Researcher: The target is a DUF882 domain-containing protein from Campylobacter: MFKNIYFNNKELSCKCCGVNKIDDNFLALLIDIREHAKIPFIINSAYRCEEHNKAVGGAKNSKHLKGLAVDIAYKDSIELHKIIKSILDFDTLGKSRILIYKSFVHFDYDLATKEPIIKLM

The starting minibinder is: RIESEQYRVPKKDADAVIEEISKKYGFSDEEKERLYEAIEEVGPADLGNVKVLVFTNEDDVILKVRRI

Predicted starting complex, target first:
Amino acid sequence: MFKNIYFNNKELSCKCCGVNKIDDNFLALLIDIREHAKIPFIINSAYRCEEHNKAVGGAKNSKHLKGLAVDIAYKDSIELHKIIKSILDFDTLGKSRILIYKSFVHFDYDLATKEPIIKLM
Amino acid sequence: RIESEQYRVPKKDADAVIEEISKKYGFSDEEKERLYEAIEEVGPADLGNVKVLVFTNEDDVILKVRRI
């Protein structure tokens, strides 16, 4: 069970089973990013179990399965800019992937990542 | 790019990490007390030009420390 001022366990947990297996180092990074962004993060999805990931059409090797990803809602281009800039400001190793959907940003961070990307979906 | 240091210690060893960080950043006695309070409350502290963010799990305190 994690405690911090920005994120509760429920919003980071799998929507179908309530399990939260978010990686501690990923959460620490996310807390830094959230504080720096200075806006609330609305978490659409974070950890997903295999059953839920399949049900929502997630990739077989989704970083959500490893607790290394988060989907952050945005309502306008100002929020989008703050989220992306804050992720990039803390990605000193070039290990982030940012996938921009119409109403949310998928962000994952994994030391195994070879190439950082920003992609319009 | 923003560099943020991470410290992870068992909750019982929080005093040791407060001393380590305080020596590295030159915290006054007042700043050390504020850091102690931030750890107990699991809340942020701005200590001069240094930001400290706190989170905990069942056993450990994790601190993110950076200059602002």

Modeller: All structures and binding effects here are computed, so they are presumably reasonable guesses, but not measurements.

Researcher: In the binder, E3 rests on target T92, K11 has no steady contact, and K64 lies against target A28 and salt-bridges D32. If E3H, K11L and K64R were the only differences, would predicted binding stay the same?

Modeller: Yes, about the same, so the starting design remains our reference. R64 keeps the bridge, suggesting that arginine can stand in for lysine. H3 only grazes T92, and binder R66 loses its bridge to target E35.

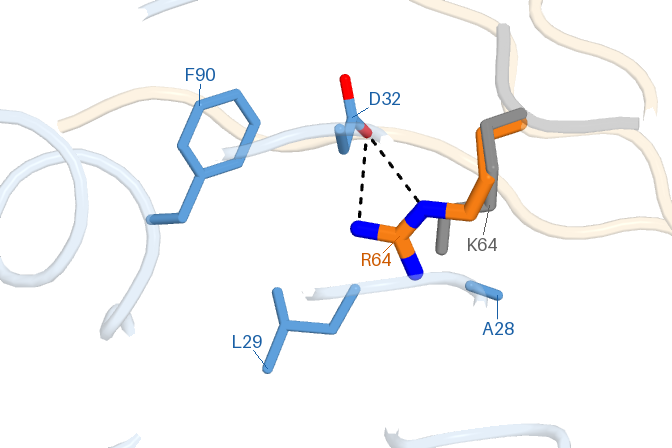
K64R near target A28 and D32, with the old side chain gray, the new one orange and target residues blue. In every panel, a dashed line is a polar contact in that particular model; some don't hold up in repeat predictions, and the text doesn't count them.

Researcher: Binder Q6 hydrogen-bonds to target N25, L53 sits against I31, D32 and E35, and E58 brushes M1. Would Q6I, L53Q and E58D disrupt binding?

Modeller: Yes, predicted binding falls sharply. Q53 hydrogen-bonds to D32 and E35, but I6 merely touches N25, and binder I2 leaves target H36 and D89. The new polar bonds may not repay those losses.

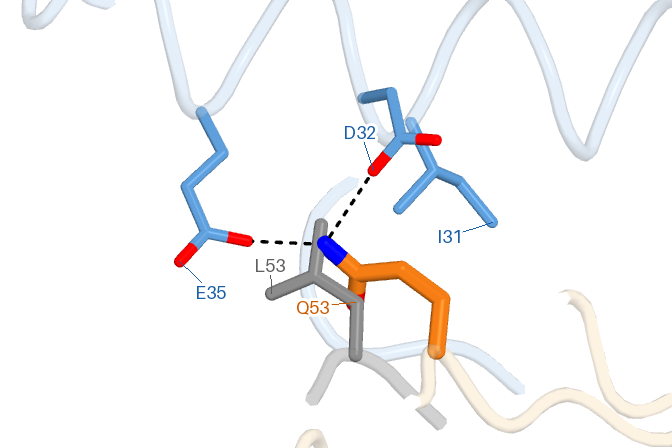
L53Q beside target I31, D32 and E35.

Researcher: Binder V42 touches target K3, K64 bridges D32, and R66 bridges E35 and touches F90. True or false: V42L, K64L and R66Q change binding very little.

Modeller: False; modelled binding deteriorates greatly. The binder docks differently, with L64 against target L93. Removing positive charges that face an acidic helix plausibly unseats it.

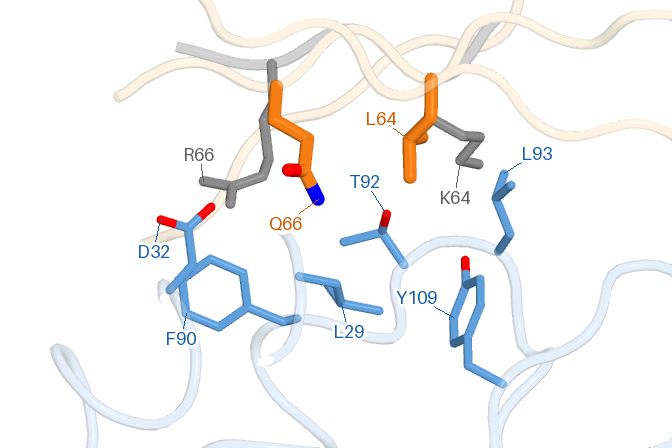
R66Q and K64L near target D32, F90 and L93, with the old binder overlaid on the new pose.

Researcher: Binder R1 touches target T92, while R8 and K64 pair with D24 and D32. Is the R1Y, R8K, K64H design predicted to bind more strongly?

Modeller: No, far more weakly. K8 keeps its bridge and Y1 reaches target L29, but H64 trades D32 for N25, and binder I2 loses H36 and D89. Histidine, shorter and mostly neutral, is probably a poor partner for D32.

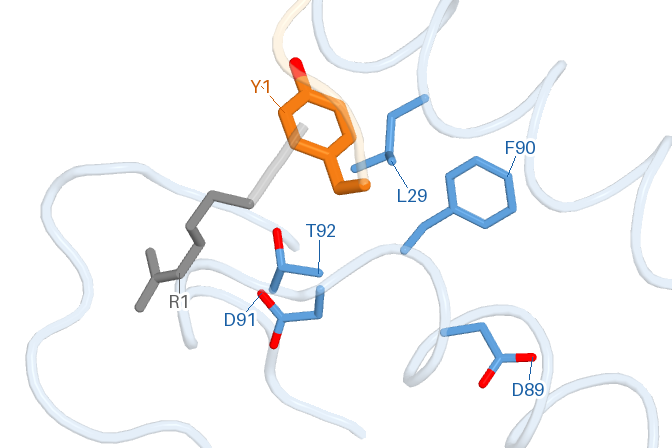
R1Y near target L29 and T92, with the old binder overlaid on the new pose.

Researcher: R8E and K64L replace the binder's partners for D24 and D32, and T56V alters a residue bonded backbone to backbone with target K3. Is that a gain or a loss?

Modeller: A large predicted loss. The binder shifts, L64 meets target L93, and E8 and V56 have no lasting contacts. Glutamate may be repelled by D24, while leucine cannot bridge D32.

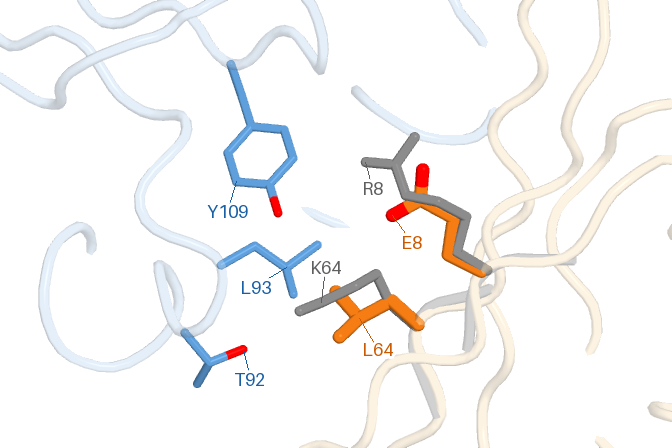
K64L and R8E with target T92, L93 and Y109, the old binder overlaid on the new pose.

Researcher: Binder R1 touches target T92, K51 bridges E35 near the like-charged K38, and L53 covers I31, D32 and E35. With only R1S, K51R and L53V, would binding hold steady?

Modeller: No, it is expected to drop steeply. R51 keeps the bridge, but S1 only skims T92, V53 retains just E35, and binder R66 leaves F90 and sits near K38. Looser packing and charge repulsion could both contribute.

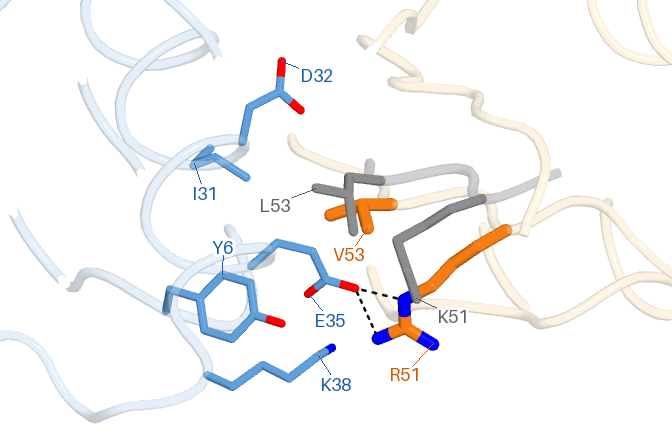
L53V and K51R with target I31, D32, E35 and K38.

Researcher: Would Q6S, K51R and E58D, at the binder's contacts with N25, E35 and, faintly, M1, disrupt binding?

Modeller: Yes, severely, in the prediction. D58 gains a backbone bond to M1, but S6 seems too short for N25. R51 holds E35, yet binder R66 again loses F90 and approaches K38, hinting that arginine at 51 disturbs it.

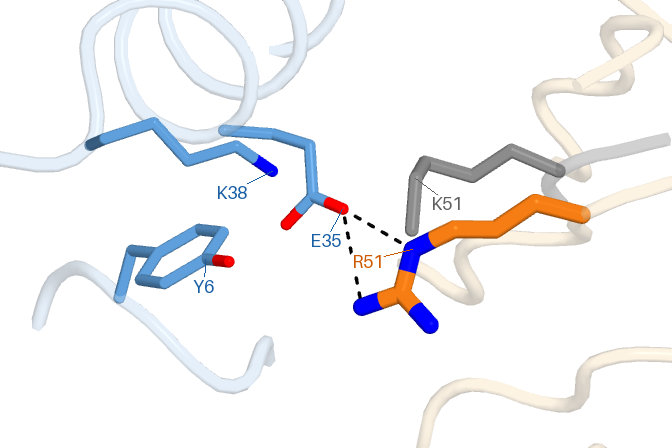
K51R beside target Y6, E35 and K38.

Researcher: Binder S4 hydrogen-bonds to target D32, P44 rests on I5, and V54 grazes K3 and N4. True or false: S4M, P44D and V54L make little difference.

Modeller: False; computed binding is much poorer, with no reliable placement of the binder. Losing serine's hydroxyl and putting a charge beside hydrophobic I5 are possible causes.

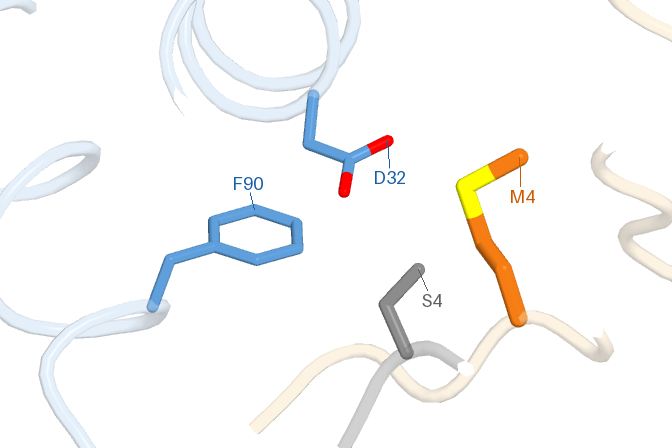
S4M with target D32 and F90.

Researcher: Q6F, K51M and V54I change binder strand residues that bond to N25, bridge E35 and brush K3 and N4. Is stronger binding predicted?

Modeller: No, much weaker. The docking is too uncertain to assign contacts, though neither phenylalanine nor methionine could reproduce the polar interaction it replaces.

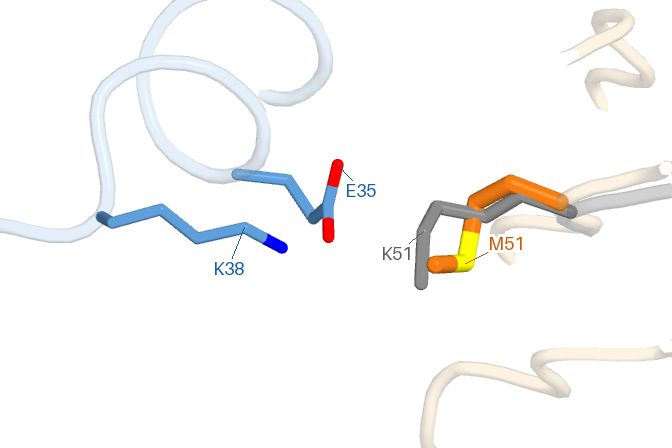
K51M with target E35 and K38.

Researcher: Binder R8 bridges target D24, F55 nestles among N4, L27, A28 and I31, and E58 skims M1. Do you see R8Y, F55Y and E58G as a gain or a loss?

Modeller: A heavy predicted loss, without a trustworthy arrangement. Removing the charge at 8, or bringing a hydroxyl into a largely nonpolar patch, might be responsible.

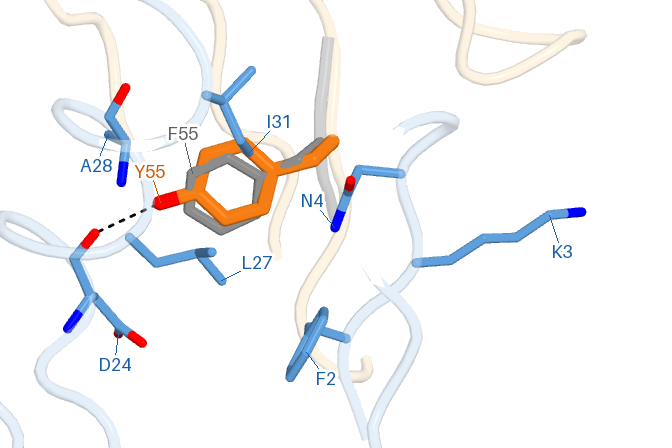
F55Y with target N4, L27, A28 and I31.

Researcher: Binder V42 and T56 both meet target K3, and K64 bridges D32. If only V42G, T56S and K64R differed, would binding be unchanged?

Modeller: No, modelled binding decreases greatly. R64 and S56 preserve the bridge and backbone bond, but G42 merely grazes target I5. Binder F55 loses N4 and L27, and N57 its bond to D24, though contacts form with target F2. Glycine may leave its loop too flexible.

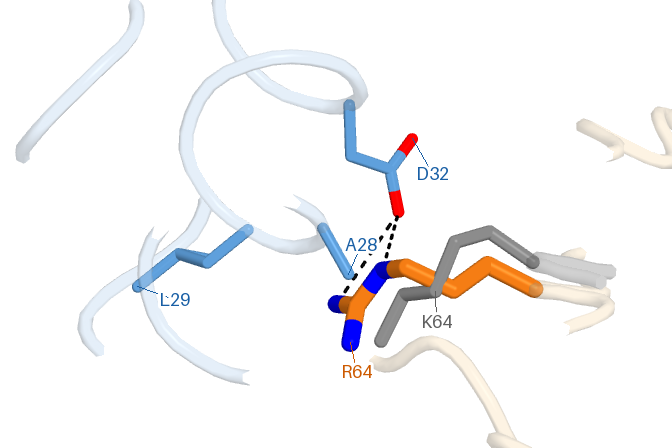
K64R beside target A28, L29 and D32.

Researcher: Binder E37, in a helix, has no steady contact; L53 touches target I31, D32 and E35, and K64 touches A28 and D32. Would E37Q, L53V and K64R disrupt binding?

Modeller: No, they enhance predicted binding, and this design becomes the reference. V53 keeps leucine's contacts, R64 adds target L29 while bridging D32, and binder P44 and F55 gain E35 and D24. The fit against the helix may be closer, but L53V and K64R each appear in poorer designs too, so credit goes to the combination.

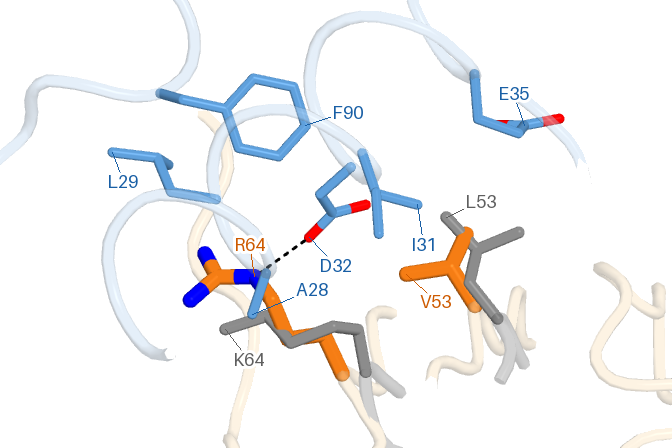
K64R and L53V against target A28, L29, I31, D32 and E35.

Researcher: Binder I2 lies against target H36, D89 and F90, E41 brushes I5, and K51 bridges E35. True or false: adding I2M, E41D and K51F changes binding very little.

Modeller: False; it is predicted to worsen greatly, and the binder's position becomes uncertain. Phenylalanine cannot form the salt bridge, and flexible methionine may fit less snugly than isoleucine.

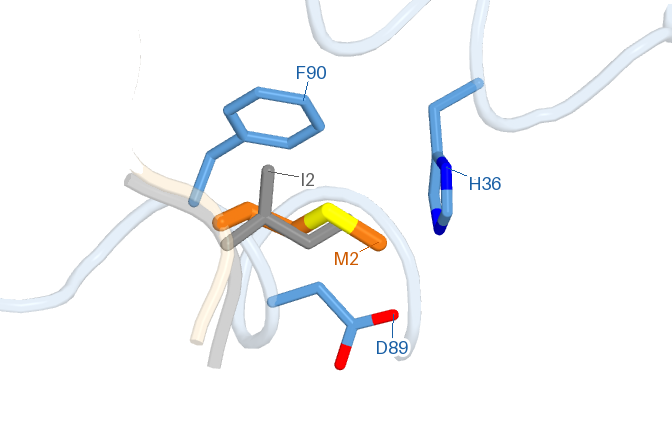
I2M with target H36, D89 and F90.

Researcher: In the reference, R1 grazes target D89 and T92, V42 touches K3, and F55 spans F2, D24, L27, A28 and I31. Is the R1S, V42A, F55A design predicted to bind more strongly?

Modeller: Yes, it appears to, and it becomes the reference. S1 rests on T92 and A42 keeps K3. A55 touches only target F2, which binder R8, N57 and D60 now also contact, although hydrogen bonds to D24 and M1 disappear. Removing the binder's ring may let the target's ring settle in, but no design isolates F55A.

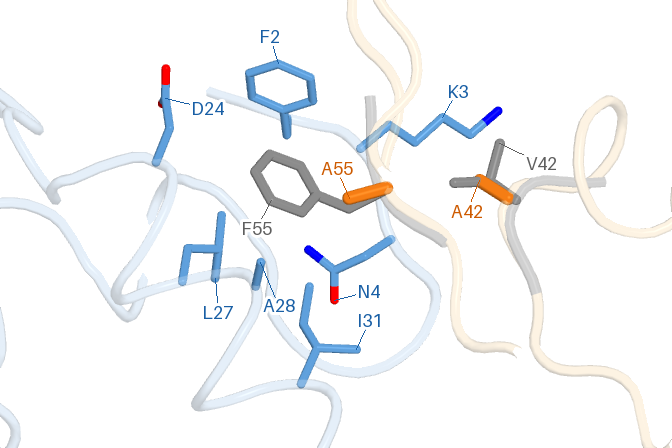
F55A and V42A with target F2, K3, L27 and I31.

Researcher: Binder E3 touches target T92, E41 skims I5, and R64 bridges D32 while lying along A28 and L29. Are E3M, E41L and R64T a gain or a loss?

Modeller: A large computed loss. M3 keeps T92 and L41 makes no steady contact. T64 touches D32 without a bridge, and binder S4 and Q6 lose their hydrogen bonds, so arginine may also steady its neighbours.

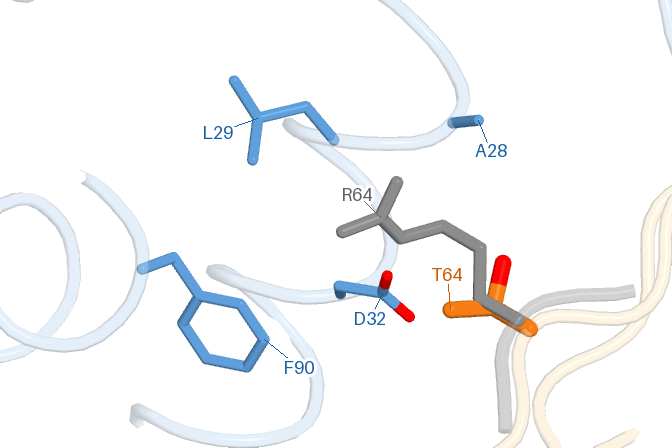
R64T near target A28, L29 and D32.

Researcher: Suppose the only changes are E3A, D60E and R64A, at the binder's contacts with T92, F2 and D32. Would binding remain the same?

Modeller: No, a steep decline is predicted. E60 still meets F2, but the alanines hardly reach their partners, and binder Q6 loses its bond to N25. The missing D32 bridge is again a likely cause.

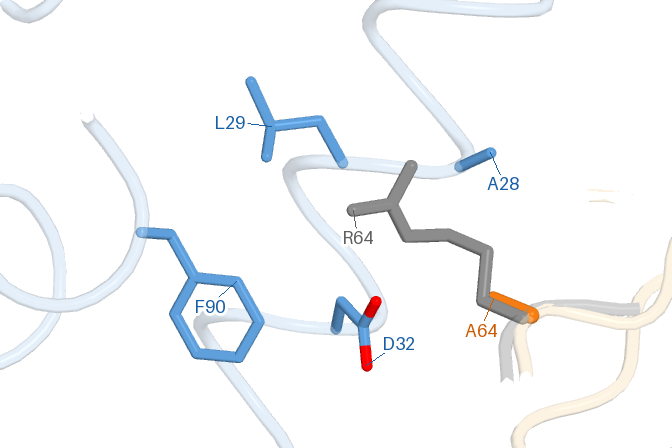
R64A near target A28, L29 and D32.

Researcher: Binder A42 touches target K3, N57 touches F2, and R66 bridges D32 and E35 beside F90. Would A42I, N57V and R66K disrupt binding?

Modeller: Yes, predicted binding is plainly weaker, though the drop is less severe. I42 and K66 preserve their contacts, but V57 moves to target D24, and binder R8, A55 and D60 all lose F2. That dismantled cluster seems the likeliest explanation.

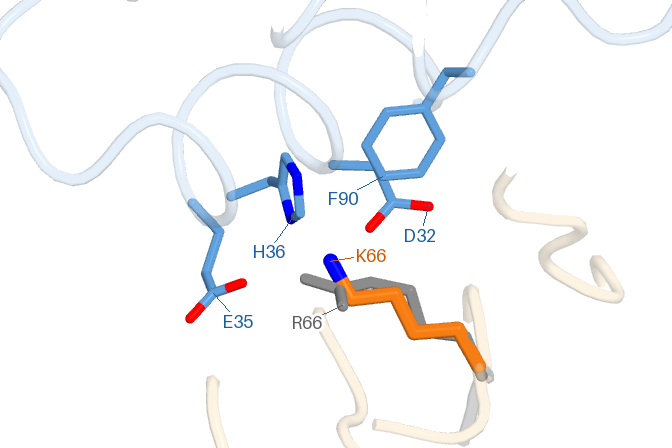
R66K beside target D32, E35 and F90.

Researcher: Binder K51 and R64 bridge target E35 and D32, and D60 touches F2. In your view, are K51Q, D60E and R64V a gain or a loss?

Modeller: A large loss, by prediction. Each still touches its partner, but the bridges vanish, as does binder R66's to E35. Contact without complementary charge seems insufficient here.

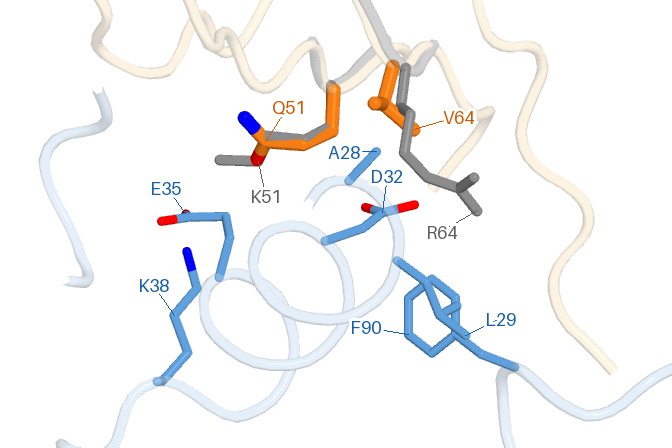
R64V and K51Q with target A28, D32, E35 and K38.

Researcher: Which design comes out best overall?

Modeller: The one carrying R1S, E37Q, V42A, V53 in place of L53, F55A and K64R. It is predicted to bind far better than the start, with a confidently modelled interface: SIESEQYRVPKKDADAVIEEISKKYGFSDEEKERLYQAIEEAGPADLGNVKVVVATNEDDVILRVRRI

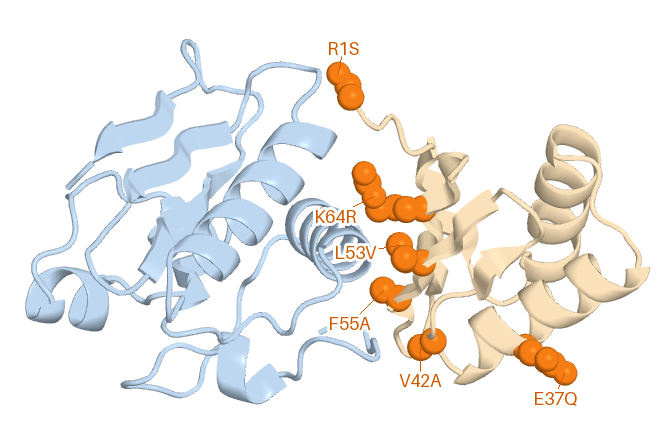
The final complex, with the target pale blue, the binder pale orange and side chains that differ from the start as orange spheres.

Researcher: What does this target want from a binder?

Modeller: The predictions favor long, positive side chains facing its acidic helix: binder R8 for D24, K51 for E35, R64 for D32, and R66 for D32 and E35. Every design with neither lysine nor arginine at 64 fares much worse.

They also favor hydrogen-bonding side chains at binder 4 and 6, for target D32 and N25, and nonpolar ones at 2, against H36 and F90, and at 53, against I31. The backbones of binder I2 and T56 bond to target D89 and K3. Alanine at 55 seems to leave room for target F2 among binder R8, N57, D60 and I62.

They disfavor neutralizing or reversing those positive charges, replacing the polar residues at 4 and 6, and breaking up the cluster around F2. Because the mutations always come in groups, each preference for a single position remains an inference.